Changing a minibinder against a phage tail terminator protein

The target is a phage tail terminator protein from Neisseriaceae.

Target sequence: MSLAMHDNMLAVYPHILERLRGVQGVKAVKEIGELAELVSQLREKRKTAPLDGAVYVVFGGAEIAGEAGKSRQIKQTLYFTFVLCRTYVSGNRSTLYDTGAVLTAIQSAFQGWDAGKDVAAGTFRRTASPPIEYNDGFAFYPIAFAVDVVTVNPV

Starting binder: DSSEFLQYLIYVSFYRQIRIIAKQENPEEKAKELKKLIKKFLDNGYISEDIYERLMELIKKEIN

A model of the two together, with the target as the first chain:
Amino acid sequence: MSLAMHDNMLAVYPHILERLRGVQGVKAVKEIGELAELVSQLREKRKTAPLDGAVYVVFGGAEIAGEAGKSRQIKQTLYFTFVLCRTYVSGNRSTLYDTGAVLTAIQSAFQGWDAGKDVAAGTFRRTASPPIEYNDGFAFYPIAFAVDVVTVNPV
Amino acid sequence: DSSEFLQYLIYVSFYRQIRIIAKQENPEEKAKELKKLIKKFLDNGYISEDIYERLMELIKKEIN
Repeated sequence: MSLAMHDNMLAVYPHILERLRGVQGVKAVKEIGELAELVSQLREKRKTAPLDGAVYVVFGGAEIAGEAGKSRQIKQTLYFTFVLCRTYVSGNRSTLYDTGAVLTAIQSAFQGWDAGKDVAAGTFRRTASPPIEYNDGFAFYPIAFAVDVVTVNPV
Repeated sequence: DSSEFLQYLIYVSFYRQIRIIAKQENPEEKAKELKKLIKKFLDNGYISEDIYERLMELIKKEIN
């Protein structure tokens, strides 16, 4: 039997992007590649201002969670941080309330979500995230999730 | 400054790495390698001194 996650531990990743695109209030989903891509953008001065209403998906790495089948099966926990960018409007209840609605919609879409047994070994769960950051009139709202996957070493 | 946004995303990535290491066995040994990488990012100008200090403080808090 061959599940997609057996051959690619990030098989769940396209499903994450698709789910985020369907969340009400998420205006765009941007992939953040490896740290090398971010460094390349800094060095090449192809800096792009953050987009209001965009969610930036940061893959935070994997953690070994267990082994089975004489160590042929490796269970790993994947971590993803979704960074929502919004215009910061201090004291504006409707803007802050709208941001809260988008964050809640993201949480509702992912907390407990089963992306499919082909790509994940369990459901998504919320995890710790860094604090909110304010820069140049934008606020960055990180919300992080974890999901388990199983890879299988070939015989 | 749009470079601050990119540096924030780098910070988010390192933040998660520190949290992962903190839960592992022998986190202090693994933190040594991560500290070297973070320092290299500071030295190359890929993160600000403020971000560097925040990451080092996090390591002290979570790993010691």

All structures and binding outcomes here are computed predictions, not measurements.

1. What does S13->I do, where the binder's first helix only grazes target L35 and V58? It scores far above the starting design and is kept. Isoleucine settles against both residues, probably filling a hydrophobic space that the small, polar serine leaves open.

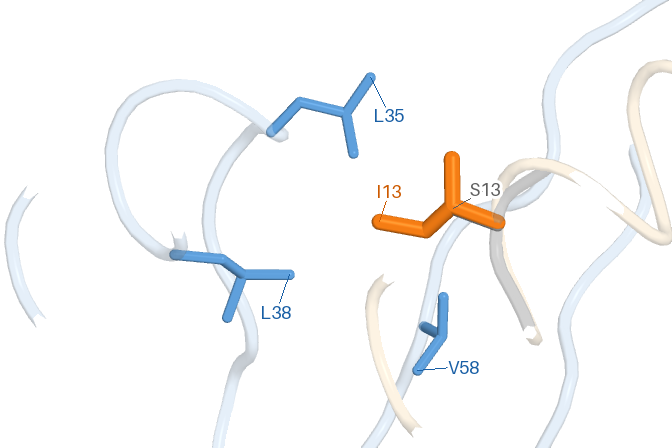
S13->I beside target L35, L38 and V58, with the old side chain gray, the new one orange and target residues blue. Throughout, dashed lines are the polar contacts of just the one model drawn; only those that persist from model to model count as bonds in the text.

2. How does L6->F/K23->A fare, given that the leucine meets target Q41, L42 and K47, while the lysine forms a salt bridge with target E63 and a hydrogen bond with Y79? The pair is predicted to be harmless, but brings no gain and is dropped. Phenylalanine adds target L38, while alanine loses both polar links. The effects may cancel, or both may be small.

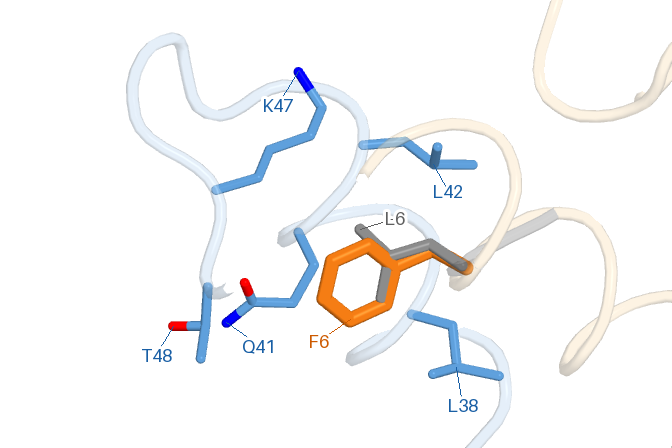
L6->F among target L38, Q41, L42 and K47.

3. What about L6->R/Q7->N, replacing two residues that rest on target L42? This scores below the best design so far. Arginine hydrogen-bonds to target Q41 and the T48 backbone, but the shorter asparagine hardly reaches L42. The new bonds may not repay poorer packing around that leucine.

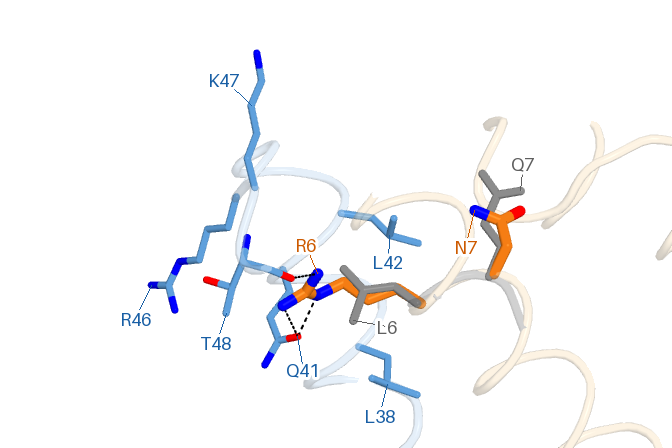
L6->R/Q7->N near target Q41, L42 and T48.

4. What follows from E4->G/Y8->F, when the glutamate touches target N135 and the tyrosine meets target V83, E133 and F140, hydrogen-bonding to the P131 backbone? The step is predicted to be helpful, and both changes stay. Phenylalanine gives up the hydrogen bond but gains target P142, and glycine only skims N135. A less polar ring may suit this patch, or removing a negative charge near target D136 may help.

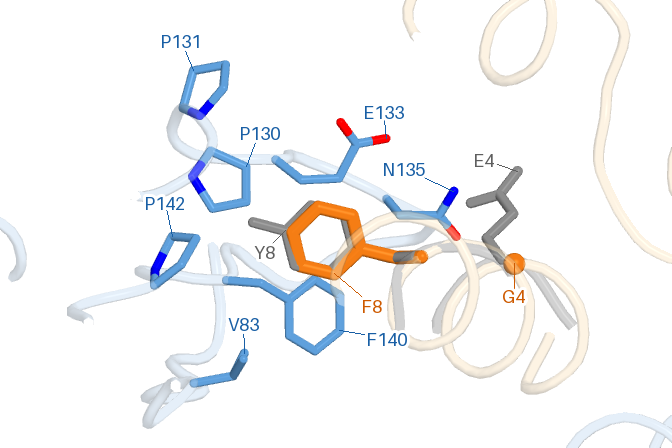
E4->G/Y8->F with target E133, N135, F140 and P142.

5. How does the binder take F8->L/Y15->H, replacing that new ring and a tyrosine that lies on target S129 and P130, bonded to the S129 backbone? By the score, it is inferior to the best design so far. Leucine loses target P142 and histidine retains only P130, suggesting that the smaller side chains cover too little surface.

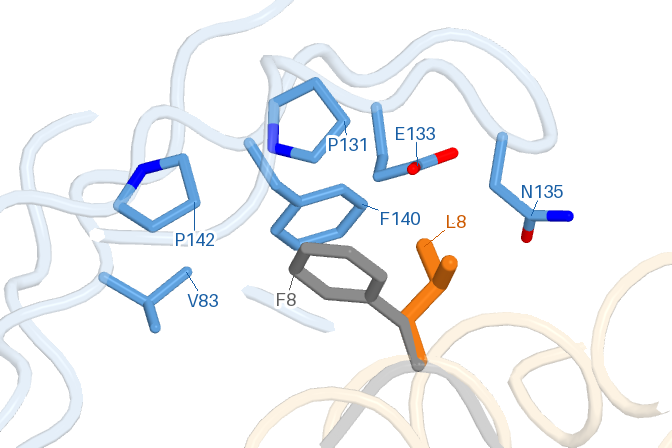
F8->L facing target E133, F140 and P142.

6. What happens with V12->W, where valine sits against target V58 and T81? The change is predicted to be very damaging. Tryptophan lies instead on target V83, P130 and F140, and binder F8, Y11 and K23 all lose contacts. The ring probably cannot fit the valine's space and disturbs the helix's seating.

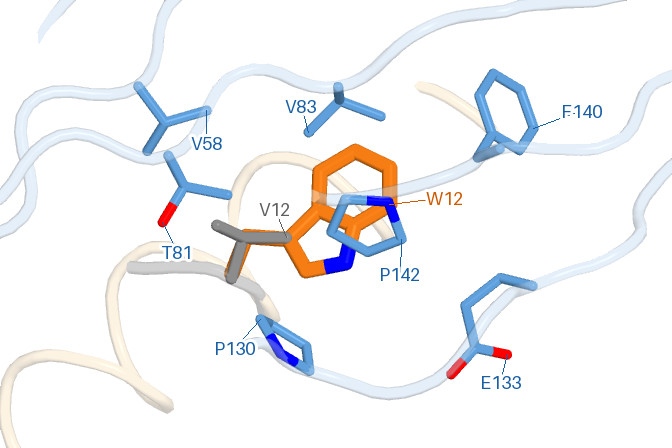
V12->W amid target V58, T81, V83, P130 and F140.

7. What comes of D1->K/R16->K, when the aspartate has a backbone hydrogen bond with target D136, and the arginine lies along target G60 and Y79, bonded to the A128 backbone? The result scores below the best design so far. Binder K16 keeps those partners and adds a bond to target T127, but K1 loses its hydrogen bond, as does binder S2 with target T48. A loosened terminus or the loss of arginine's broad tip could be responsible.

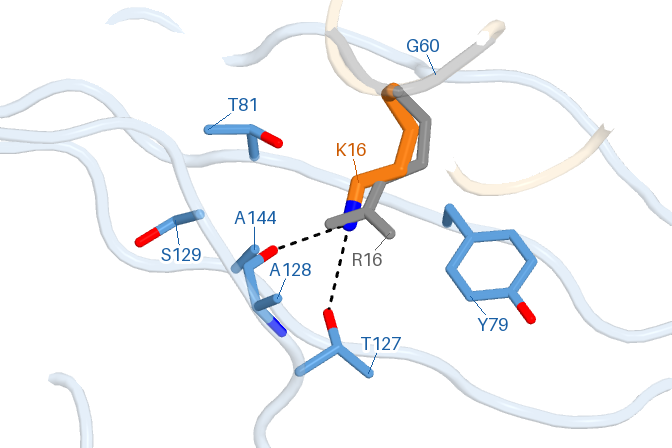
R16->K beside target G60, Y79, T127 and A128.

8. Where does I10->N/Y15->F lead, with the isoleucine touching target L35 and L38 and the tyrosine bonded to target S129? It is predicted to be harmful. Asparagine stays against both leucines, likely a poor setting for a polar amide. Phenylalanine adds target A128 but lacks the hydroxyl for the bond, so either change may contribute.

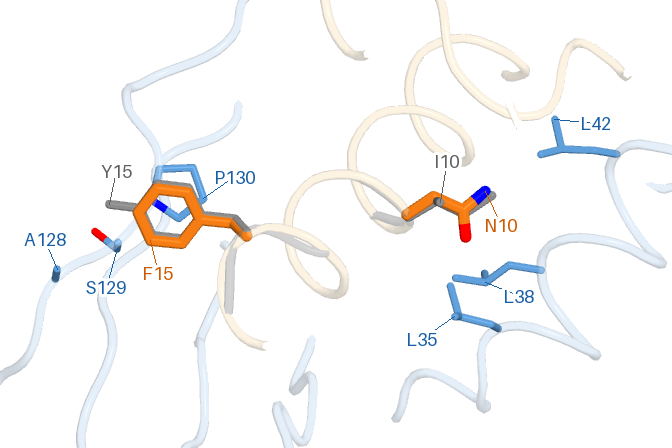
I10->N/Y15->F with target L35, L38, S129 and P130.

9. What is the effect of L9->W, where leucine nestles against target I32 and L38? It scores far below the best design so far. Tryptophan also reaches target Y56, V83 and F140, but binder F5 loses target Y56 and binder F8 loses target P142. The large ring seems to win its contacts by crowding its neighbors.

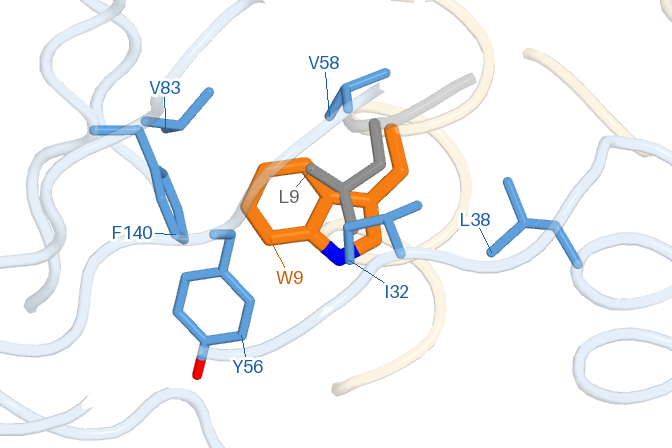
L9->W among target I32, L38, Y56, V83 and F140.

10. Does D1->H matter, given the aspartate's backbone hydrogen bond with target D136? The change is predicted to be tolerated, without benefit, and is not kept. Histidine leans on D136 in place of the bond, which suggests some latitude at this end of the binder.

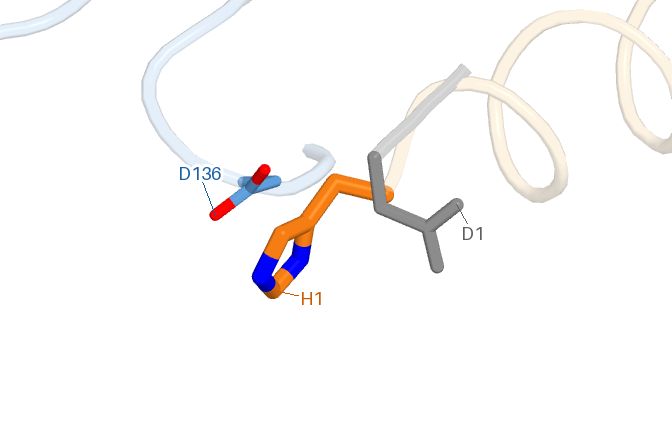
D1->H next to target D136.

11. What of Q17->K/D50->S, when neither residue now has a lasting contact with the target? The pair is superior by the score and is carried forward. Lysine merely brushes target L35, and serine, in the binder's third helix, finds no regular partner. The contacts do not explain the gain.

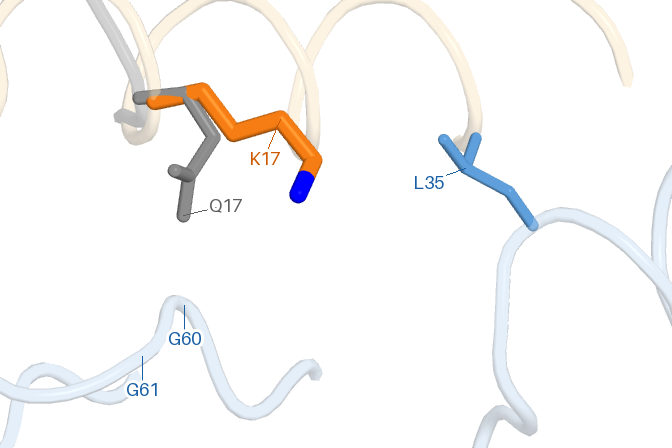
Q17->K near target L35, G60 and G61.

12. How does R16->H compare, replacing the arginine that spans target G60, Y79 and A128? It scores below the best design so far. Histidine keeps G60 and hydrogen-bonds to target T81, but loses Y79 and A128, while binder I13 slips off target V58. Histidine is probably too short for this site.

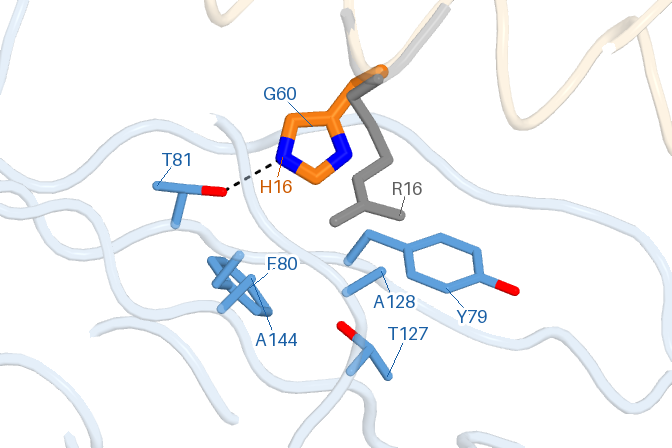
R16->H with target G60, Y79, T81 and A128.

13. What does F5->Y do to the ring seated on target P50, Y56 and F140? The added hydroxyl is predicted to be harmful. Tyrosine keeps these partners and bonds to the target's T48 backbone, while binder S2 loses its own bond there. The binder may be paying to bury a polar group while merely exchanging hydrogen bonds.

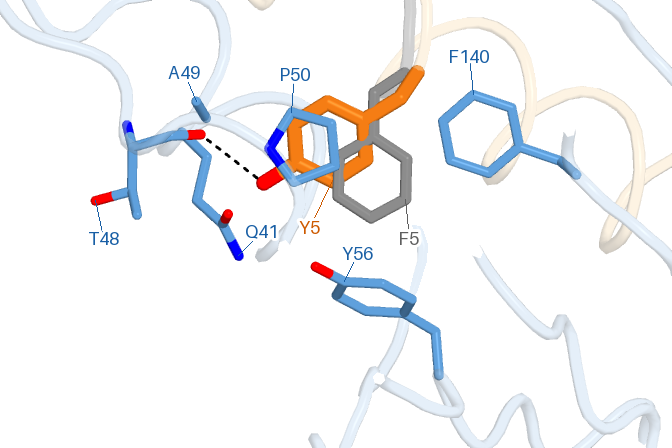
F5->Y against target T48, P50, Y56 and F140.

14. And S2->E/R54->Q, where the serine bonds to the target's T48 backbone and the third-helix arginine forms a salt bridge with target E133? This step is inferior by the score. Glutamate touches target K47 and glutamine only just reaches target P131. Both original links vanish, and either loss could account for the decline.

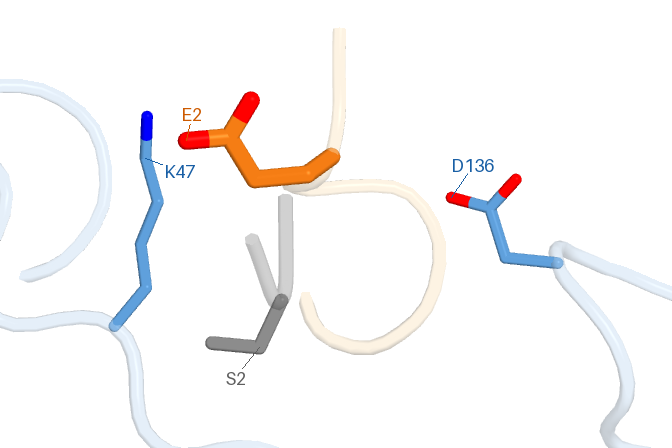
S2->E near target K47 and D136, with the old binder laid onto the new pose.

15. How does F5->I/I20->V turn out, with the phenylalanine on target P50, Y56 and F140 and the isoleucine on target G61 and Y79? It scores below the best design so far. Binder I5 retains the ring's partners, and V20 trades target G61 for E63. Smaller side chains plausibly fit less snugly, even among similar neighbors.

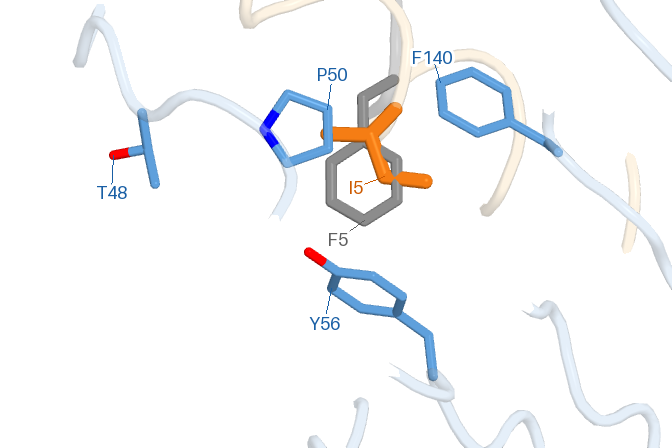
F5->I beside target P50, Y56 and F140.

16. What results from V12->L/R16->E, altering the valine on target V58 and T81 and the arginine on target G60, Y79 and A128? The combination is predicted to be very harmful. Leucine shifts to target P130, and glutamate bonds to T81 but gives up Y79 and A128. This echoes steps 6 and 12, suggesting excess bulk at binder position 12 and too little reach at 16, where the charge also reverses.

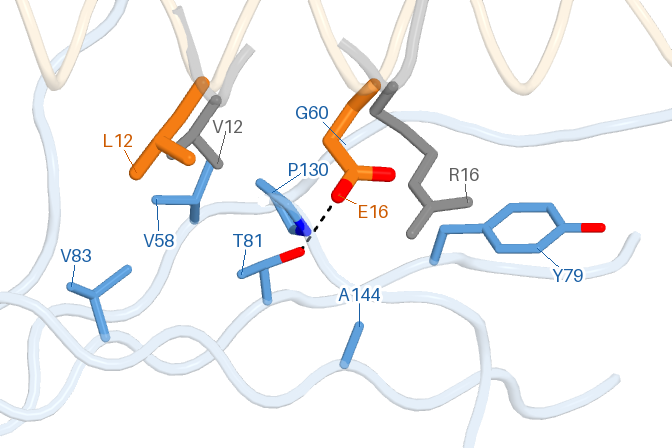
V12->L/R16->E with target V58, G60, Y79, T81 and P130.

17. What happens when F5->G removes the side chain lying on target P50, Y56 and F140? The design scores far below the best design so far. Glycine scarcely meets F140, and binder S2 loses its bond to target T48. The hydrophobic patch is likely left uncovered, and glycine may also loosen the helix.

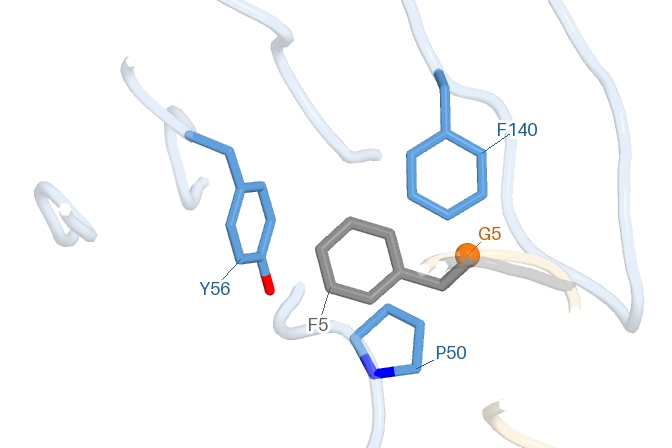
F5->G facing target P50, Y56 and F140.

18. How does G4->A/Y15->W fare, where the glycine skims target N135 and the tyrosine covers target S129 and P130? It scores about level with the best design so far and is not adopted. Alanine rests on N135, while tryptophan loses the S129 hydrogen bond but spreads across target A128, S129 and P130. Broader packing may make up for the missing bond.

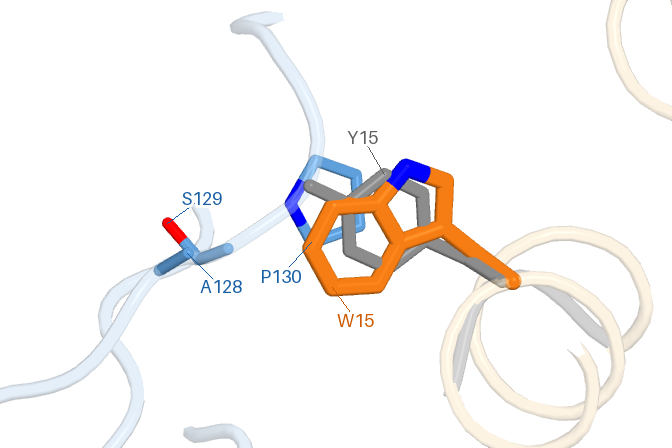
Y15->W over target A128, S129 and P130.

The best design overall comes from step 11, carries E4->G/Y8->F/S13->I/Q17->K/D50->S, and scores far above the start.

Final binder: DSSGFLQFLIYVIFYRKIRIIAKQENPEEKAKELKKLIKKFLDNGYISESIYERLMELIKKEIN

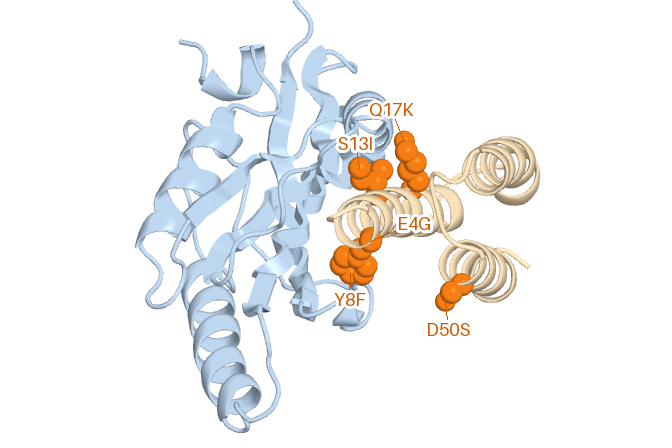
The final complex, with the target pale blue, the binder pale orange and side chains that differ from the start as orange spheres.

What does this target want from a binder? The predictions favor a first helix with a closely fitted hydrophobic face. The clearest gain is isoleucine at binder position 13, against target L35 and V58. Around it, they favor phenylalanine at 5 and probably 8, moderate aliphatic side chains at 9, 10 and 20, a compact valine at 12, and a large aromatic ring at 15. Leucine suits position 6, where phenylalanine appears acceptable too.

Among the binder's polar residues, the predictions favor R16, which reaches the target's A128 backbone, and retaining S2 and R54 together for target T48 and E133. Binder K17 and S50 are favored as a pair, for no evident reason. The main things to avoid are tryptophan at 9 or 12, shorter side chains at 16, and removing the ring at 5 or adding a hydroxyl to it. Extra contacts tend to bring no predicted benefit when they displace existing ones.